# Side-chain swaps in a minibinder for phosphoribosylglycinamide formyltransferase

The target is phosphoribosylglycinamide formyltransferase from Actinomycetes, or possibly one domain of it.

Target sequence: MPHPIMFDDADPYLVRVRTIALALPDATEVVAHGRPTFRCGKMFGNYGGGVKGSKIRHDQSILVLADDSERPALLDDPRFFLPAYLGPAGWVGLILDDDTDWDEVAELLDTSYRQIAPKRSLAKLDSL

Starting binder sequence: MKKLTKEEEFEEYIEDLAKDFGFTIEELKKNFDNNEEIAFDSLASIYEQEYGDLSEEDLEILREAVKEIFKQ

A model of the two together, with the target as the first chain:
Amino acid sequence: MPHPIMFDDADPYLVRVRTIALALPDATEVVAHGRPTFRCGKMFGNYGGGVKGSKIRHDQSILVLADDSERPALLDDPRFFLPAYLGPAGWVGLILDDDTDWDEVAELLDTSYRQIAPKRSLAKLDSL
Amino acid sequence: MKKLTKEEEFEEYIEDLAKDFGFTIEELKKNFDNNEEIAFDSLASIYEQEYGDLSEEDLEILREAVKEIFKQ
């Protein structure tokens, strides 16, 4: 069964997310299930996602593995949502728009990366 | 080329989803707390977000596919 493509390479938010995510050591992009995913072996970021328990999609969003202590506060913020597939695993989605704080996006991606990347890649990041 | 039943199509969908995200079937089950009903609710939502609403008949077929995946 073919996966519908749910992103546009010319999407300016995706371009910005790619720049941030792919600057992390050993990071790669793999399109999976119709969406860009960012990996260092394991996935640390996913561009676009659907809201758990509804038919709502946020194709212009960034999904990250949240810090456990911060996740409840993030999910109380209306800019964030609980993703349908990755939400049970601790992930959150941030809706991207013209008001997006791109330093916040970079921090969320860094936090997610630090939870999944192998020690060798983390050492490279810390030496920057 | 073998024609798949609808249930087999849903089973392949679930397996491909896990593979695409780097999960074994066991990790996929754990992602849903090893609970078939949680998995069904989540997978139905994911499928419908991508392909549009499933009929009541197709939802029951998806439920059977989830049961089959959980037997693995």

All structures and effects on binding described here are computed predictions, not laboratory measurements.

## The binder's first helix and the loop after it

Step 1. If Glu9Ile were made in the binder's first helix, would you predict stronger or weaker binding?

Result: Neither; the prediction is comparable to before. An acid gives way to a branched hydrocarbon, but neither version has a reliable placement on the target. The starting design remains the reference, the best design so far, on which each swap is made.

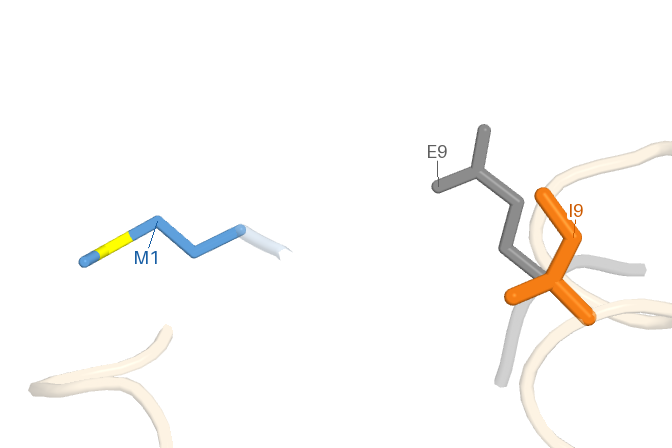
Glu9Ile with the target's Met1, showing the old side chain in gray, the new one in orange and target residues in blue. Here and below, any dashes link polar atoms that lie close in one sampled model; some don't hold up in repeat predictions, and the text doesn't count them.

Step 2. Suppose Asp16Asn were introduced in the same helix. What would happen to binding?

Result: Probably little change, according to the model. The amide removes a negative charge while keeping the shape, and the binder still has no settled position. The swap is dropped.

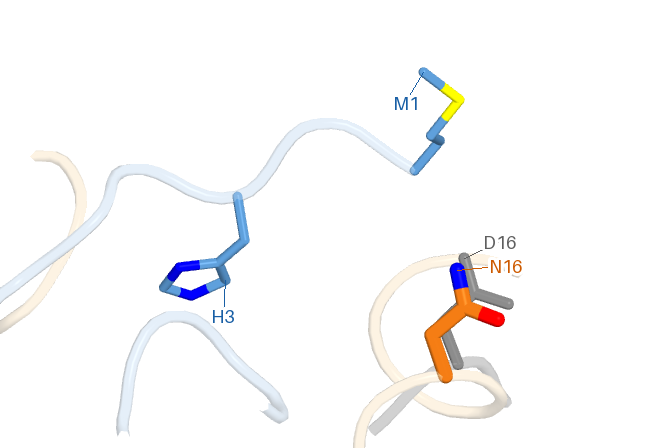
Asp16Asn with the target's Met1 and His3.

Step 3. Would you expect Phe23Leu, in the following loop, to help the binder engage the target?

Result: No, predicted engagement seems unaffected. Leucine keeps the site hydrophobic without the ring, but the docking is uncertain with either residue. Phe23 stays.

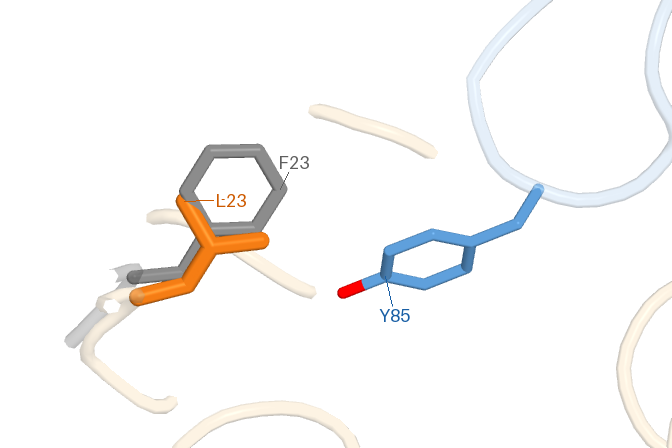
Phe23Leu with the target's Tyr85.

## The binder's third helix

Step 4. Is the binder improved by Gln49Arg?

Result: It appears not; predicted binding worsens. A neutral amide becomes a long, positive side chain. Neither design docks convincingly, so contacts cannot explain the decline, and the reference is unchanged.

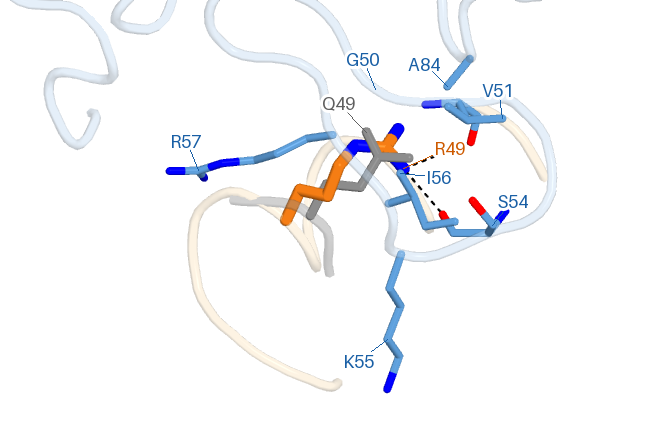
Gln49Arg with target residues including Gly50, Lys55 and Arg57.

Step 5. With Leu43Asn, would you call the binder stronger or weaker?

Result: Stronger, in the prediction. The binder now takes up a defined position, with Asn43 resting against Tyr85 in a target loop. A small polar residue may suit the border of that ring better than leucine, although this contact alone hardly explains the settled complex. This design becomes the reference.

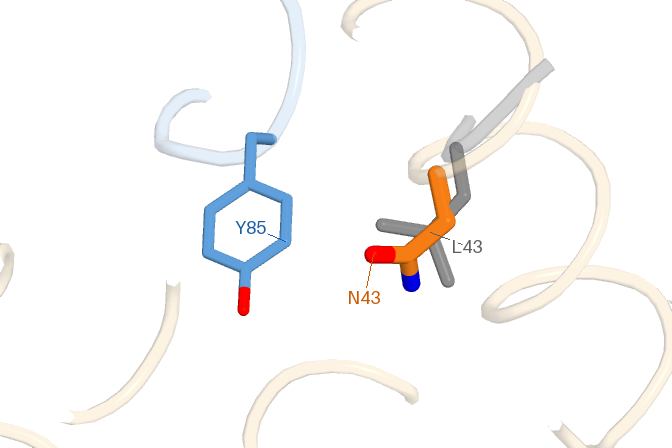
Leu43Asn with the target's Tyr85.

Step 6. What would happen to binding if Tyr51Glu were introduced?

Result: It is predicted to weaken sharply. The binder's Tyr51 lies against the target's Met1, Pro2 and Pro4, and hydrogen-bonds to the Pro2 backbone and to His3. With glutamate, no dependable complex forms. An acid can accept hydrogen bonds, but probably cannot replace a broad ring against these nonpolar neighbors. Tyr51 is retained.

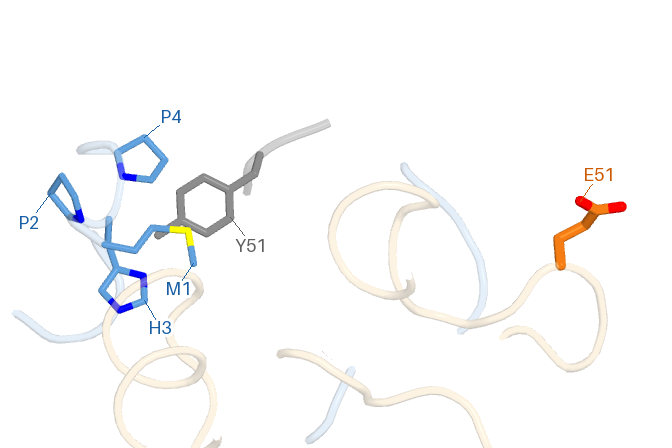
Tyr51Glu, laid onto the earlier design's pose, with the target's Met1, Pro2, His3 and Pro4.

## The surface around the target's Tyr85

Step 7. Should Phe21Tyr/Asn43Arg, in the first and third helices, help the binder engage?

Result: No, the pair is expected to hinder engagement severely. In the reference, Phe21 nestles among the target's His33, Met43, Tyr85 and Leu86, while Asn43 meets the same tyrosine. The variant loses its defined position. A hydroxyl in a largely nonpolar patch or a bulky charge beside it could be responsible, and this step cannot separate them. Both swaps are discarded.

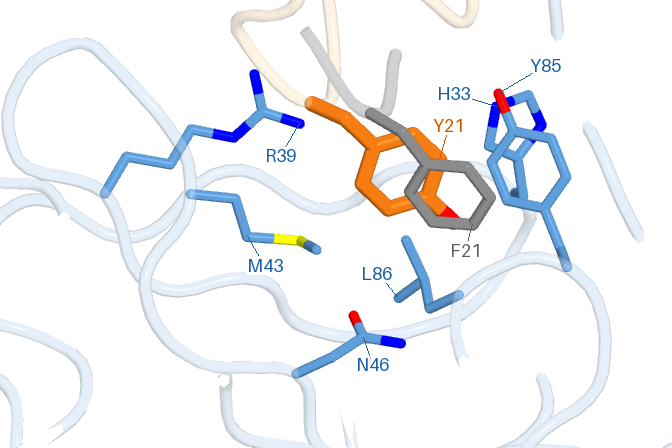
Phe21Tyr with target residues including His33, Met43, Tyr85 and Leu86.

Step 8. Does Phe21Glu/Ser42Lys improve the binder?

Result: It appears not; modelled binding is far worse, with no reliable docking. Glutamate replaces the Phe21 ring with a charge that would be costly to bury. In the third helix, Ser42 only grazes the target's Lys52, Tyr85 and Pro88, and a lysine there might crowd them or repel Lys52. Either swap could do the damage, and neither is kept.

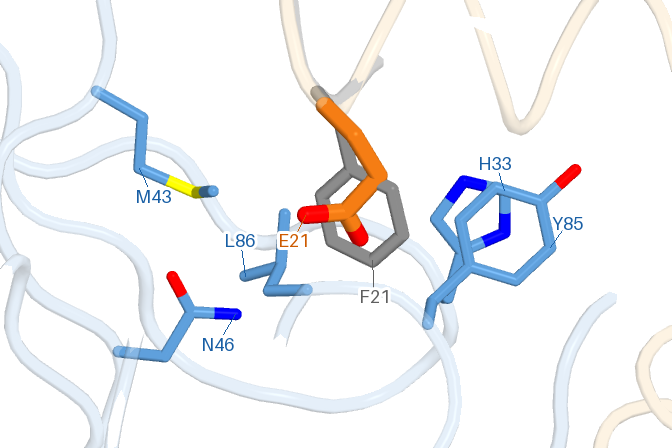
Phe21Glu with target residues including His33, Met43, Tyr85 and Leu86.

## The target's Val51–Ser54 and Ala84–Ala89 stretches

Step 9. If Leu28Met/Ser45Gln were made in the second and third helices, would the binder be stronger or weaker?

Result: Much stronger, by prediction. Ser45 hydrogen-bonds to the backbone of the target's Ser54. The longer Gln45 bonds to the backbone at Val51, Gly53 and Ser54, and lies against the target's Lys52 and Ala84. An amide both donates and accepts hydrogen bonds, which suits an exposed loop backbone. Met28, meanwhile, only brushes the target's Tyr85, where Leu28 packed.

The interface also shifts. The binder's Tyr13 moves from the target's His3 to His33, Glu50 hydrogen-bonds to His33, and Ile46 meets Ala84. The binder's Asn43 and Gln49 lose their packing on Tyr85 and Gly50, respectively. Glutamine looks the likelier contributor, but it is never tested alone. Both swaps enter the reference.

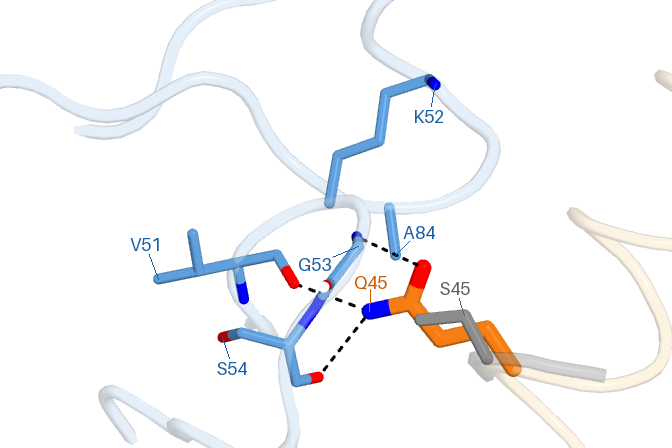
Ser45Gln with the target's Val51, Lys52, Gly53, Ser54 and Ala84.

Step 10. Suppose Phe32Lys were introduced in the second helix. How would binding respond?

Result: The model has it weakening greatly. Phe32 covers the target's Tyr85 and Pro88, whereas lysine makes no lasting contact, and the binder's Asn31 also comes away from the target's Ala89. A flexible, charged chain is presumably a poor substitute for a flat face against those rings. Phe32 stays.

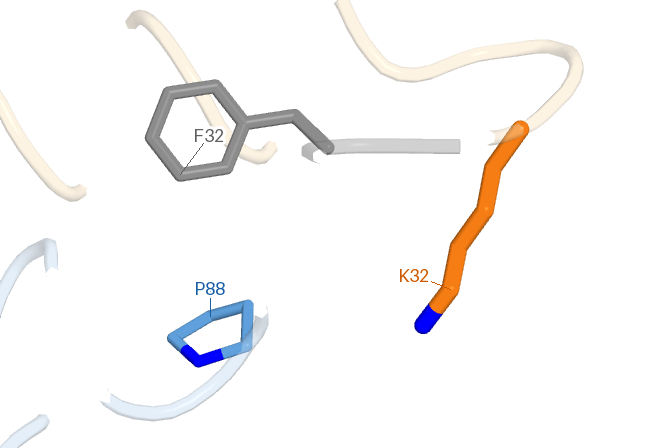
Phe32Lys, with the old binder laid onto the new pose, beside the target's Pro88.

Step 11. Would you expect Ile38Leu, in the third helix, to help engagement?

Result: Yes, the prediction says it should. Ile38 has no consistent contact with the target, and Leu38 just reaches its Lys52. Elsewhere, the binder's Gln49 gains a hydrogen bond to the target's Arg35. So light a touch explains little; leucine's greater preference for helices may help seat this segment. The swap joins the reference.

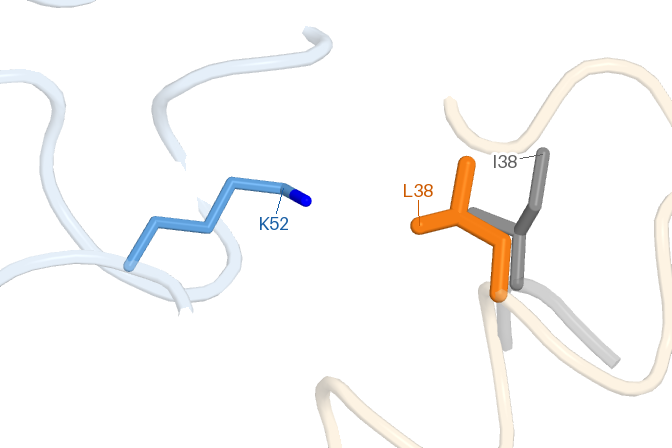
Ile38Leu with the target's Lys52.

Step 12. Is the binder improved by Ile46Pro, in the same helix?

Result: It appears not; computed binding worsens steeply. Ile46 packs against the target's Ala84 and Tyr85, while proline keeps only a faint contact with Tyr85. The bond from the binder's Gln49 to the target's Arg35 also disappears. Proline lacks a backbone NH, so it probably distorts the helix as well as removing hydrophobic bulk. Ile46 remains.

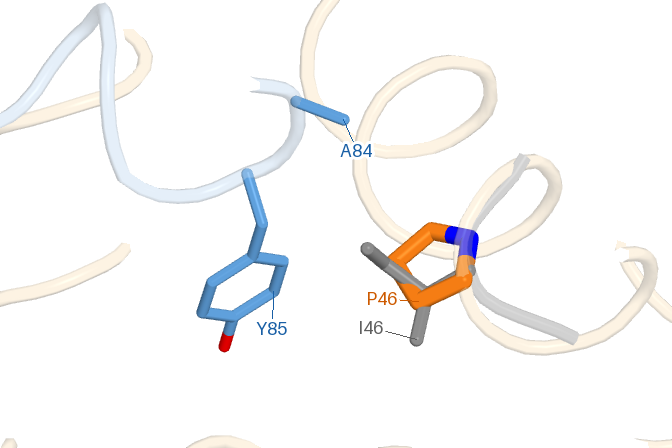
Ile46Pro with the target's Ala84 and Tyr85.

Step 13. If Leu17Ile/Phe21Tyr were made in the first helix, would you call the binder stronger or weaker?

Result: Weaker, as modelled. Both positions keep their target partners: His33 and Tyr85 for residue 17, and Met43, Tyr85 and Leu86 for residue 21. The binder's Asn31 gains hydrogen bonds to the target backbone at Tyr85 and Ala89, and its Glu48 forms a salt bridge with the target's Lys55. However, the binder's Phe23, Asn31 and Phe32 lose their packing on Leu86, Ala89 and Pro88, respectively.

The new polar links apparently do not make up for the looser fit. Either the altered branching or the added hydroxyl could be the cause, and both swaps are set aside.

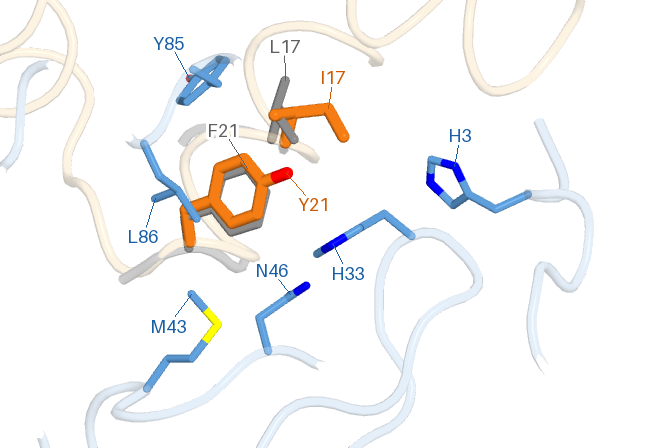
Leu17Ile/Phe21Tyr with target residues including His33, Met43, Tyr85 and Leu86.

## The target's basic residues

Step 14. Suppose Gln49Glu were introduced in the third helix. What would happen to binding?

Result: It would likely improve, according to the model. Gln49 hydrogen-bonds to the target's Arg35 and leans on Arg57; Glu49 keeps only the Arg57 contact. No salt bridge appears, but a negative charge may suit these positive surroundings, which would also fit the decline with arginine in step 4.

Farther off, the binder's Ala18 backbone hydrogen-bonds to the target's Tyr85, and Met28 packs on that ring as Phe23 leaves it. The binder's Leu38 settles against the target's Pro88. This design is the new reference.

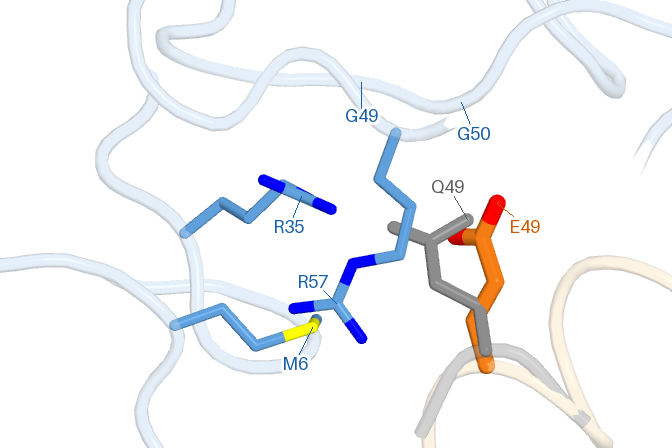
Gln49Glu with target residues including Arg35, Gly50 and Arg57.

Step 15. Would Glu27Gln, in the second helix, help the binder engage the target?

Result: No, computed engagement seems unaffected. Glu27 forms a salt bridge with the target's Lys42, and neutral glutamine holds no regular contact. The binder's Ala18, Met28 and Leu38 lose the contacts just gained, while Phe23 returns to the target's Tyr85 and Glu48 pairs with its Lys55. The Lys42 bridge seems dispensable, perhaps because these gains offset it. The reference keeps Glu27.

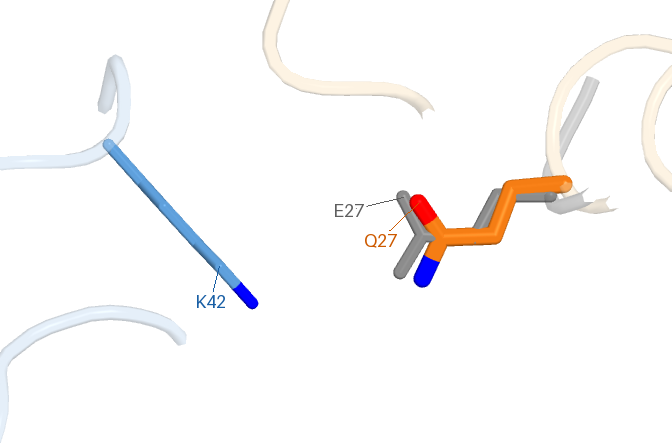
Glu27Gln with the target's Lys42.

## The third helix beside the target's Pro88 and Tyr85

Step 16. Is the binder improved by Leu38Met?

Result: It appears not; predicted binding hardly changes. Leu38 rests on the target's Pro88, while the more flexible methionine finds no stable partner. The binder's Ala18 and Met28 let go of the target's Tyr85, Phe23 meets it, and the Glu49 backbone hydrogen-bonds to the target's Arg57. Methionine also favors helices, so position 38 may matter more for helix shape than for direct contact. Leu38 stays.

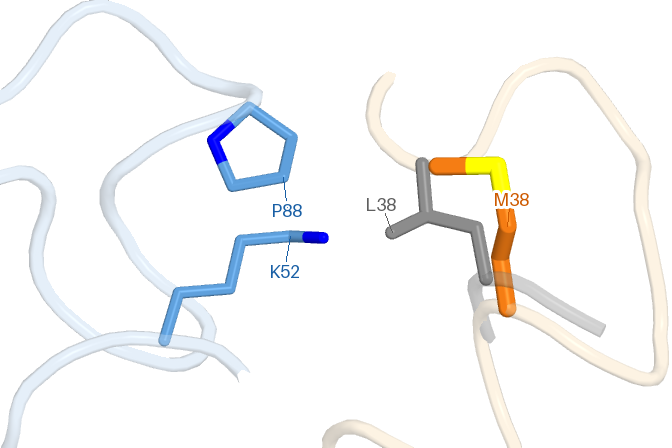
Leu38Met with the target's Lys52 and Pro88.

Step 17. If Asn43Leu were made, restoring the starting residue, would you predict a stronger or weaker binder?

Result: Much weaker, the model says. Asn43 is by now back against the target's Tyr85, and leucine packs there too. Yet the binder's Ala18 and Ser42 lose their hold on that tyrosine and Leu38 leaves the target's Pro88, with only Phe23 gaining contact with Tyr85. Leucine may disturb the fit around the ring, though the contacts do not fully explain so large a drop. Asn43 stays.

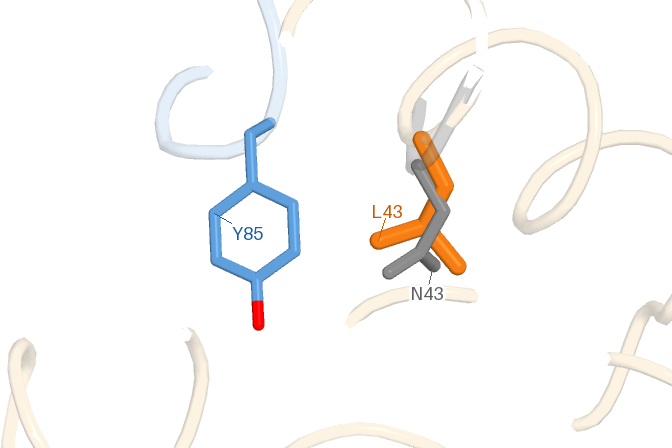
Asn43Leu with the target's Tyr85.

## What this target wants from a binder

The best design overall comes from step 14 and carries Leu28Met/Ile38Leu/Leu43Asn/Ser45Gln/Gln49Glu. It is predicted to bind far better than the start, with a confidently modelled interface.

Final binder sequence: MKKLTKEEEFEEYIEDLAKDFGFTIEEMKKNFDNNEELAFDSNAQIYEEEYGDLSEEDLEILREAVKEIFKQ

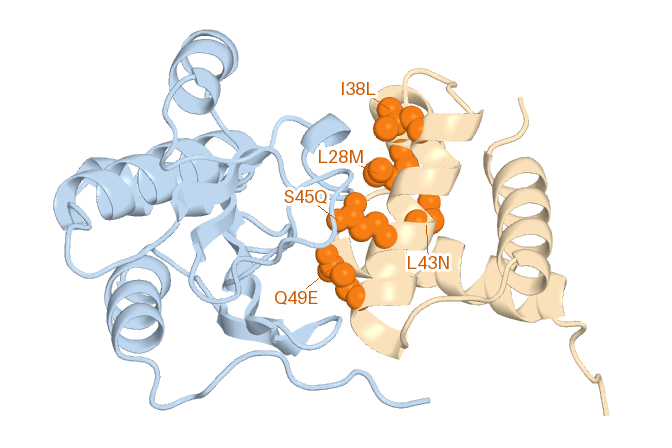
The final complex, with the target in pale blue, the binder in pale orange and side chains that differ from the start as orange spheres.

The predictions favor a mostly hydrophobic cradle for the target's Tyr85 and its neighbors, built from the binder's Leu17, Phe21, Met28, Phe32 and Ile46. They favor an aromatic ring at binder position 32 and branched hydrophobic bulk at 46. Phenylalanine looks the safest choice at 21, although its replacements are only tested alongside other swaps. At 43, small, polar asparagine is preferred to leucine, and at 38 leucine or methionine serves.

Around that center, the predictions favor the binder's Gln45 for the backbone of the target's Val51–Ser54 loop, an acid at 49 near the target's Arg57, and Tyr51 against the target's N-terminus. The binder's Tyr13, Asp20 and Glu50 meet the target's His33, and its Asp53 pairs with the target's Lys55, but none of these is tested by a swap.

The predictions argue against charges in place of the binder's contacting aromatic rings, arginine at 49, leucine at 43 and proline at 46. They also give little reason to trade close packing near the target's Tyr85 for extra polar bonds.